Engineer: The target is an anti-sigma factor antagonist from unclassified Acidobacteriota: MMQLAFDEHRDVTIVRVQEAKLTYPVLSSFFSEIRQRVESGARKLVIDLQAVSYLDSASIGCLMDIHRLLQEKGGAVRLSGLQPRVETMISMTGVHKIVPLHRDEGEALEGFSSPGGRAR

The starting minibinder is: MNEKEIKKEYKKKFKKYLEILKKFPGNEKARLYKELAESAIDYIENAPSIEFFVLLPKKAKKAVKKLQQ

The predicted pose of the binder on its target:
């Protein structure tokens, strides 16, 4: 059973991954939880990877699938809290060019305001 | 080309890059790409989308070229 926590900030759903390893065995639960929220109207997601120290290629592929799911619904997903090794693994794949990476949650949240708002 | 044939083609590409990456065991990037390629080989058949698996071989090829210089 995968450990997730969910928070809301205005219209943004924050998905807190509370697993040290985000790898193939937990991905069906991970995707299913996110899919349910998107089906219920969630359109702006921040996936908090602060606790995650390791990914495999299946989990990185799952992040791409989440991106596609949201894009089809007119939404978007952003990643936050990446540990250095995880950030390197994601960046080596080029996924960061499709799914934005952020050092902290505040930066990710501001990213959803970029078209209509600017930091001052 | 159907989905099964596409997955088989990319699995072959991952195996090709694995053999090259094994030649640089002390290089951290080579080790990380090797891990990603190994898990890609294991899981491509069950992936709901192949978009990531198309992207990964291109990045591995670039990394291999840099290592061989």
């Amino acid at each position: 059973m995968m450990q997730l926590a969910f928070d809301e900030h205005r219209d943004v759903t924050i998905v807190r991954v509370q697993e040290a390893k985000l790898t193939y065995p937990v991905l069906s639960s991970f995707f299913s939880e996110i899919r349910q929220r998107v089906e219920s109207g969630a359109r702006k997601l921040v996936i908090d990877l602060q606790a995650v120290s390791y990914l495999d290629s299946a989990s990185i592929g799952c992040l791409m699938d989440i991106h596609r799911l949201l894009q089809e619904k007119g939404g978007a997903v952003r990643l936050s809290g990446l540990q250095p090794r995880v950030e390197t693994m994601i960046s080596m794949t080029g996924v960061h060019k499709i799914v934005p990476l952020h050092r902290d949650e505040g930066e990710a949240l501001e990213g959803f305001s970029s078209p209509g708002g600017r930091a001052r | 080309m159907n989905e099964k044939e596409i997955k088989k083609e990319y699995k072959k590409k991952f195996k090709k890059y694995l053999e090259i990456l094994k030649k640089f065991p002390g290089n951290e990037k080579a080790r990380l790409y090797k891990e990603l390629a190994e898990s890609a080989i294991d899981y491509i058949e069950n992936a709901p989308s192949i978009e990531f698996f198309v992207l990964l071989p291109k990045k591995a090829k670039k990394a291999v070229k840099k290592l061989q210089q």

Analyst: All structures and binding outcomes here come from computation rather than measurement.

Engineer: Binder Glu9 has no steady target contact, while Tyr33 rests against target Met92 and hydrogen-bonds to its backbone. Will the target be bound less tightly after Glu9Ile and Tyr33Phe?

Analyst: No, about equally tightly by prediction, so the start remains the incumbent. Phenylalanine lacks tyrosine's hydroxyl, but the variant's placement is too uncertain to assign contacts.

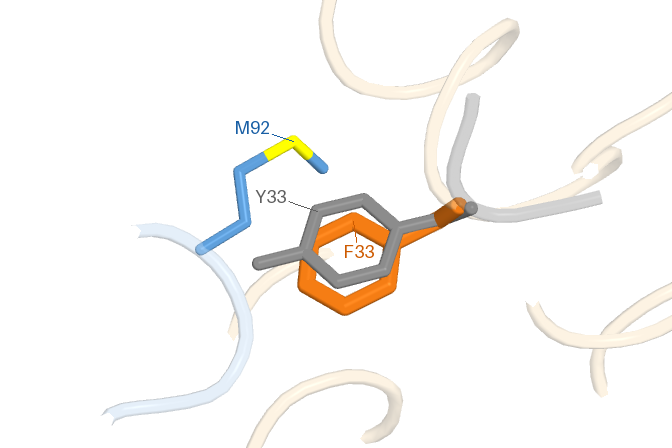
Tyr33Phe beside target Met92, with the old side chain gray, the new orange and target residues blue. Each close-up shows one of several predicted models, with close polar atoms joined by dashes; the discussion ignores those that don't recur across predictions.

Engineer: Binder Tyr10, in helix 1, makes no lasting target contact. Does Tyr10Leu make the binder stick better?

Analyst: Yes, predicted binding improves greatly, making this the incumbent. Leu10 has no steady contact either, and binder Leu36 stops packing against target Ser57. The contacts don't explain the gain; the binder's own helices may fit together better.

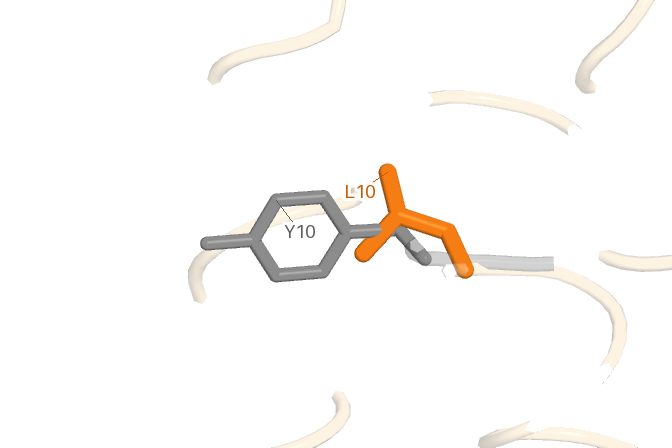
Tyr10Leu, with no target residue near enough to draw.

Engineer: In helix 2, Leu36 touches target Met89, and its backbone hydrogen-bonds to target Ser57. Binder Tyr43 meets target Tyr24 and Ala58. Does the variant with Leu36Ser and Tyr43Ile hold on more tightly?

Analyst: Seemingly not; its predicted grip loosens greatly. No reliable pose emerges. Both swaps shrink interface side chains and may cost packing, but their effects can't be separated.

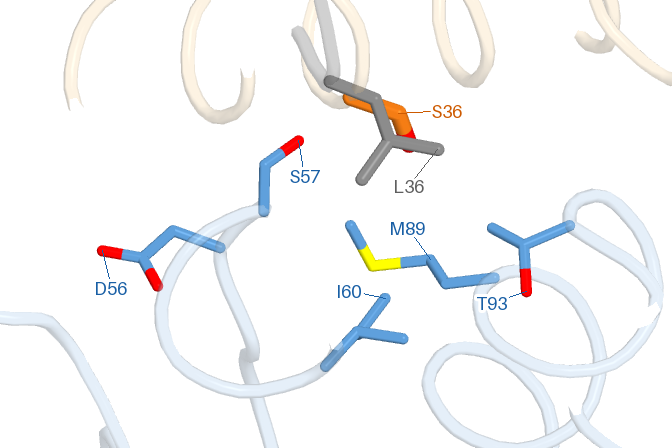
Leu36Ser laid onto the earlier pose, near target Ser57, Ile60 and Met89.

Engineer: Binder Leu18 lacks steady target contact, and Asn46 touches target Tyr24. Will binding be weaker after Leu18Tyr and Asn46Lys?

Analyst: No, it is predicted to be tighter, and both swaps carry forward. Tyr18 finds no steady partner, while Lys46 still meets target Tyr24. Those contacts don't reveal which swap helps.

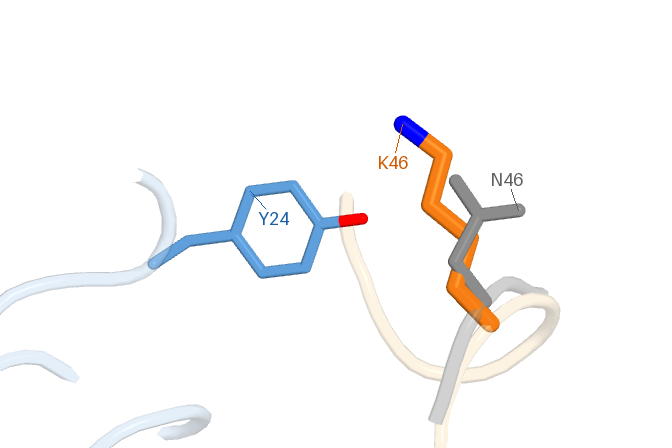
Asn46Lys beside target Tyr24.

Engineer: In helix 3, Phe53 lies against target Ser57, and Pro57 has no regular target contact. Do Phe53Tyr and Pro57Asp make the binder stick better?

Analyst: Yes, modelled binding improves, and both join the incumbent. Tyr53 only grazes target Ser57 and Ala58, and binder Asp57 gains no steady contact. Removing proline may steady the helix, though neither swap is tested alone.

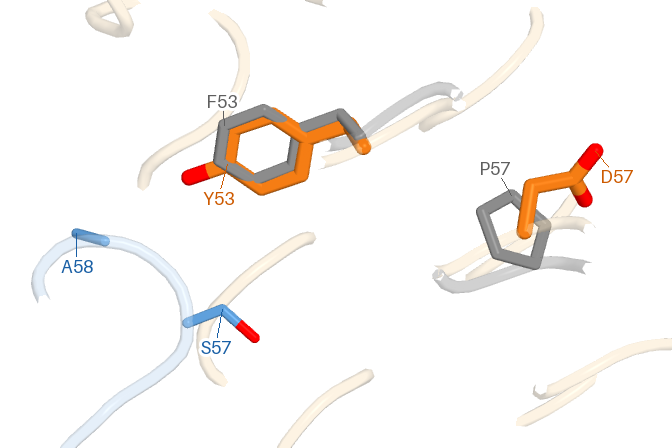
Phe53Tyr and Pro57Asp, with target Ser57 and Ala58.

Engineer: Binder Phe52 nestles among target Ser57, Ile60, Gly61, Thr93 and Val95. Does the Phe52Tyr variant hold on more tightly?

Analyst: Seemingly not; its predicted grip stays similar, so Phe52 remains. Tyrosine adds a hydrogen bond to target Ser57 and reaches target Met64, which binder Leu55 releases. These changes may cancel.

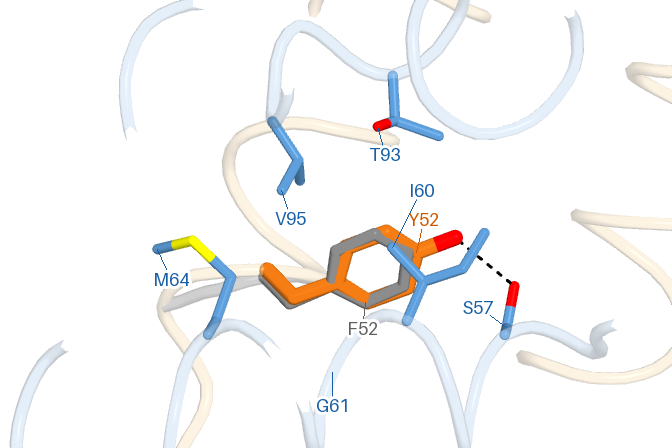
Phe52Tyr among target Ser57, Ile60, Met64 and Val95.

Engineer: Will the target be bound less tightly after Leu36Trp enlarges the residue contacting target Ser57 and Met89?

Analyst: Yes, less tightly in the prediction. Tryptophan touches more, including target Ile60, Met92 and Thr93, and hydrogen-bonds to target Leu55's backbone. However, binder Glu35 loses its salt bridge to target Arg85, which binder Glu28 takes up, and binder Ser39 loses its bond to target Ser57's backbone. The bulky ring may displace its neighbours.

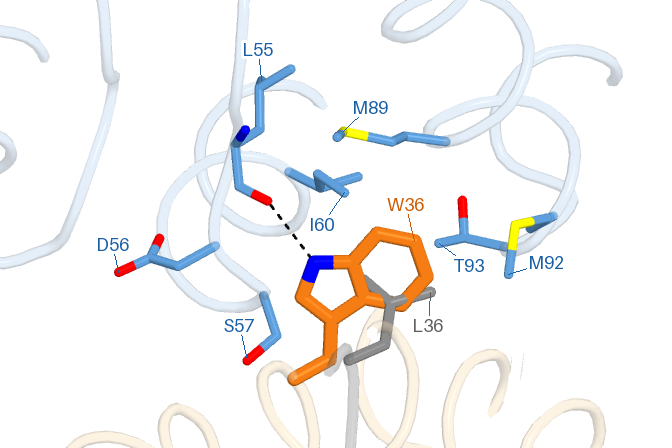
Leu36Trp near target Leu55, Ser57, Met89 and Met92.

Engineer: Binder Lys46 leans on target Tyr24. Does Lys46Leu improve sticking?

Analyst: No, computed binding stays roughly where it was, and lysine is kept. Leucine meets the same ring, suggesting that this contact needs no positive charge.

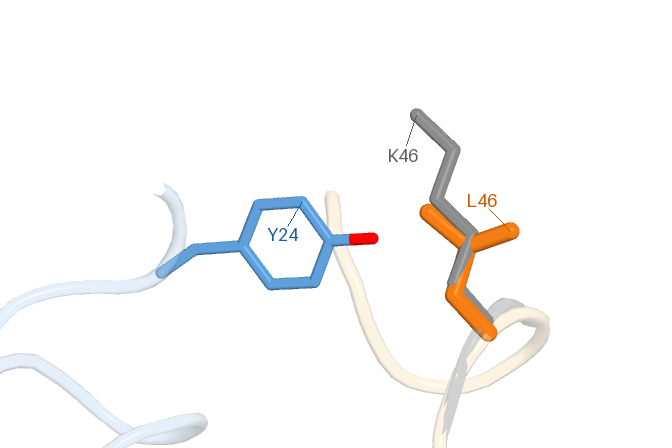
Lys46Leu beside target Tyr24.

Engineer: Binder Tyr43 touches target Tyr24 and Ala58; binder Glu51 touches target Met64 and salt-bridges to target Arg68. Does the variant with Tyr43His and Glu51Arg hold on more tightly?

Analyst: Seemingly not; its modelled grip is similar, and the incumbent stands. His43 keeps both partners, while Arg51 lies against the like-charged Arg68. The salt bridge appears dispensable in this pairing.

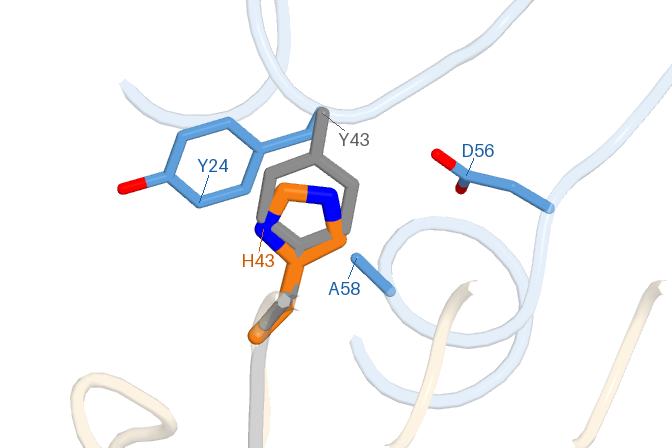
Tyr43His with target Tyr24, Asp56 and Ala58.

Engineer: Binder Tyr33 hydrogen-bonds to target Met92's backbone, and binder Leu55 touches target Met64. Will binding be weaker after Tyr33Asp and Leu55Arg?

Analyst: Yes, it is expected to weaken. Asp33 touches Met92 without the bond, and Arg55 meets target Ile98 instead. Charges probably suit these greasy surfaces poorly, though either swap could be responsible.

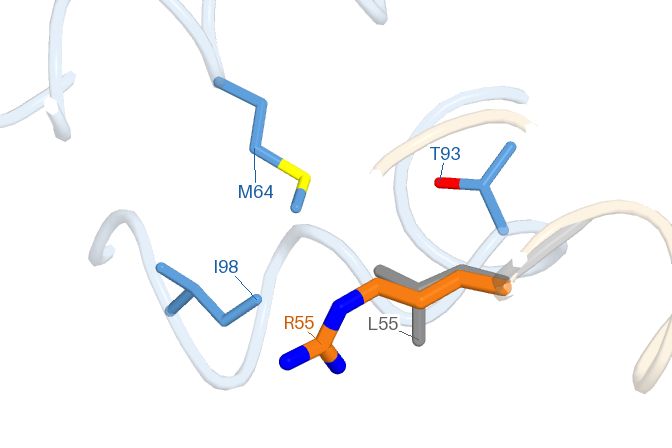
Leu55Arg with target Met64, Thr93 and Ile98.

Engineer: Binder Leu36 contacts target Ser57 and Met89, while binder Lys59 touches target Thr93 near the target's like-charged Lys97. Do Leu36Arg and Lys59Asp make the binder stick better?

Analyst: No, predicted binding is far worse, and the pose changes. Arg36 now salt-bridges to target Asp65, and Asp59 hydrogen-bonds to target Ser57. Leucine's hydrophobic site may reject arginine, but the pairing prevents assigning blame.

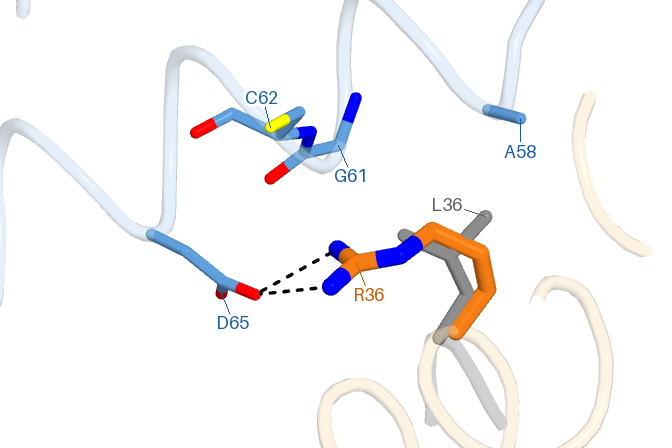
Leu36Arg near target Ala58, Gly61 and Asp65, with the old binder laid onto the new pose.

Engineer: Does the Lys46Met variant, altering the contact with target Tyr24, hold on more tightly?

Analyst: Seemingly not; its computed grip stays similar, so lysine stays. Methionine also touches Tyr24, which apparently accepts several kinds of side chain.

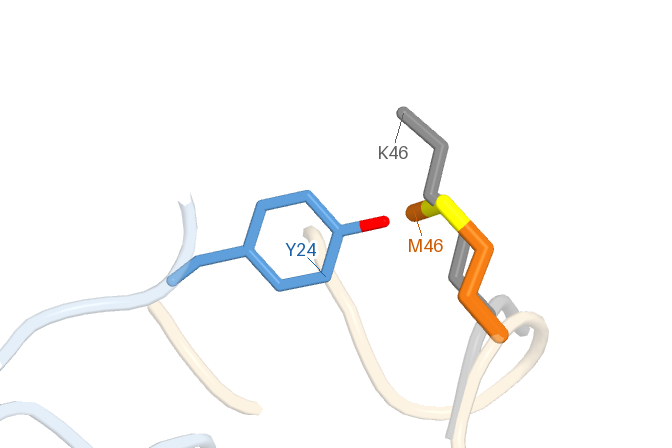
Lys46Met beside target Tyr24.

Engineer: Binder Leu36 meets target Met89, and binder Phe52 covers the patch around target Ile60. Will the target be bound less tightly after Leu36Val and Phe52Leu?

Analyst: Yes, far less tightly by prediction, with no dependable pose. The smaller side chains may leave gaps, and valine suits helices less well, but neither swap is isolated.

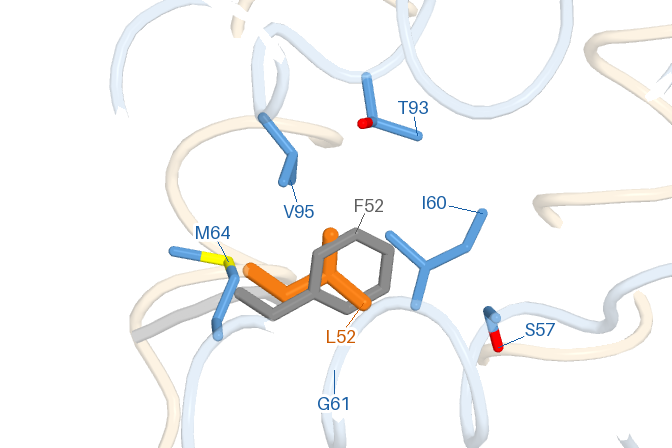
Phe52Leu with target Ile60, Gly61, Thr93 and Val95.

Engineer: Binder Leu32 touches target Met92, and binder Glu35 salt-bridges to target Arg85. Do Leu32Met and Glu35Gln improve sticking?

Analyst: No, predicted binding is roughly unchanged, and neither is kept. Met32 spreads across target Arg85, Thr88, Met89 and Met92. Gln35 hydrogen-bonds to the target's Tyr54, Arg85 and Leu55 backbone. These additions may merely offset the lost salt bridge.

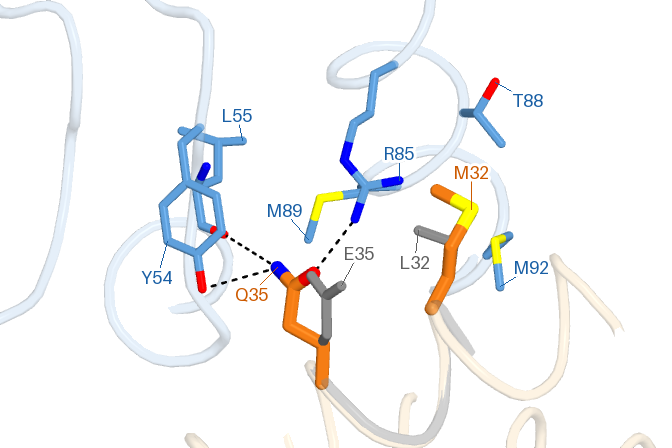
Leu32Met and Glu35Gln with target Tyr54, Arg85, Met89 and Met92.

Engineer: Binder Leu32 rests on target Met92, and binder Ala40 just brushes target Ser57. Does the variant with Leu32Arg and Ala40Gly hold on more tightly?

Analyst: Seemingly not; its modelled grip loosens. Arg32 touches target Met89 and Met92 but approaches target Arg85, and binder Ser39 loses a hydrogen bond to Ser57. Charge repulsion or glycine's helix-loosening tendency could contribute.

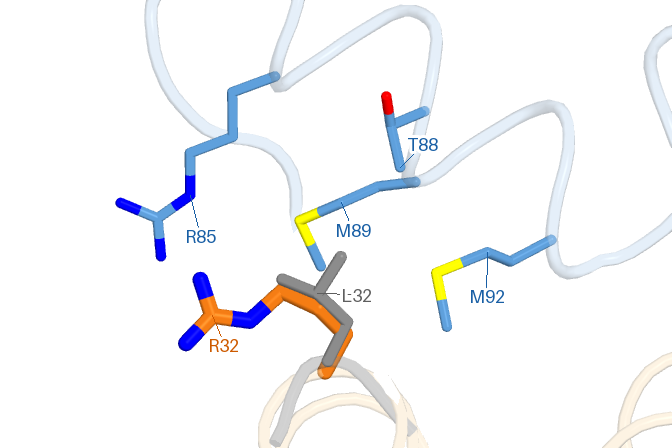
Leu32Arg near target Arg85, Met89 and Met92.

Engineer: Will binding be weaker after Phe52Trp enlarges the ring against target Ile60, Gly61 and Val95?

Analyst: No, it is predicted to be about equally tight, and Phe52 stays. Tryptophan keeps those contacts, hydrogen-bonds to target Ser57's backbone and takes over target Met64 from binder Leu55. The site seems to accept larger aromatics without rewarding them.

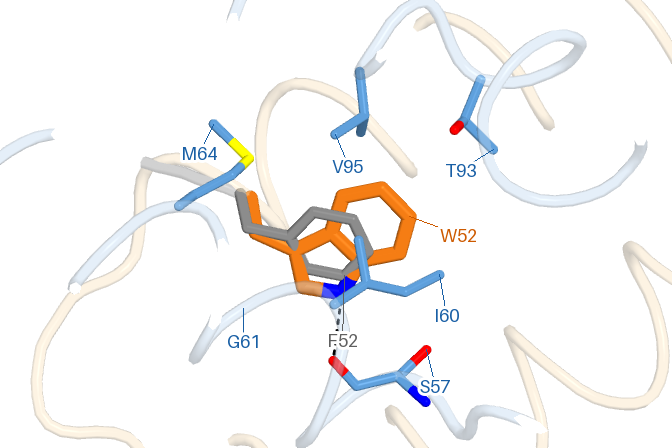
Phe52Trp among target Ser57, Ile60, Met64 and Val95.

Engineer: Pro48, in a binder loop, skims target Asp65; binder Lys59 touches target Thr93 near target Lys97. Do Pro48Ser and Lys59Gln make the binder stick better?

Analyst: No, computed binding stays about level, so the incumbent remains. Ser48 hydrogen-bonds to Asp65, and Gln59 keeps the Thr93 contact without the like-charge pairing. Surrounding water may blunt both benefits.

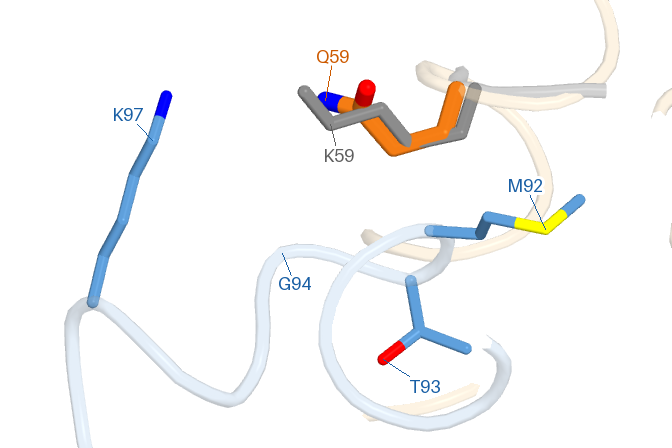
Lys59Gln near target Thr93 and Lys97.

Engineer: Which design ranks best overall?

Analyst: The one carrying Tyr10Leu, Leu18Tyr, Asn46Lys, Phe53Tyr and Pro57Asp. It has a confidently modelled interface and is predicted to bind far better than the start.

Its sequence is: MNEKEIKKELKKKFKKYYEILKKFPGNEKARLYKELAESAIDYIEKAPSIEFYVLLDKKAKKAVKKLQQ

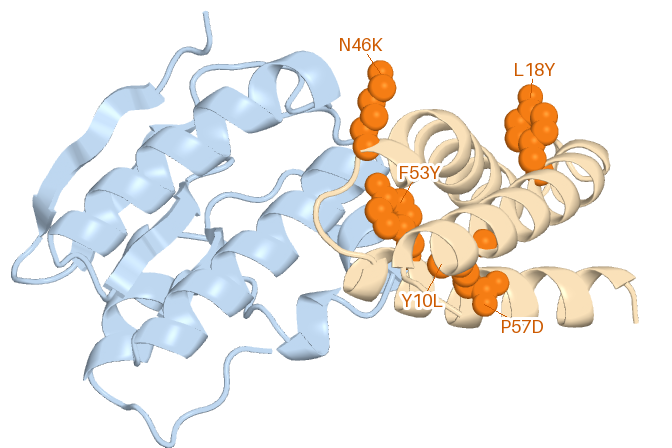
The final complex, with the target pale blue, the binder pale orange and side chains differing from the start as orange spheres.

Engineer: What does this target want from a binder?

Analyst: The predictions favor a hydrophobic centre on binder helices 2 and 3: leucine at 36 against target Met89, and an aromatic ring at 52 over target Ile60, Gly61 and Val95. Around it, binder Leu32 and Tyr33 cover target Met92, binder Ser39 hydrogen-bonds to target Ser57, and binder Leu55 meets target Met64. Near target Tyr24, binder position 43 appears to accept tyrosine or histidine, and 46 takes lysine, leucine or methionine.

Away from the interface, they favor leucine over tyrosine at binder position 10, the largest gain. They disfavor tryptophan at 36 and, judging only from paired swaps, shrinking the central side chains or placing charges at 32, 33, 36 or 55. Extra contacts and hydrogen bonds alone do not ensure tighter predicted binding.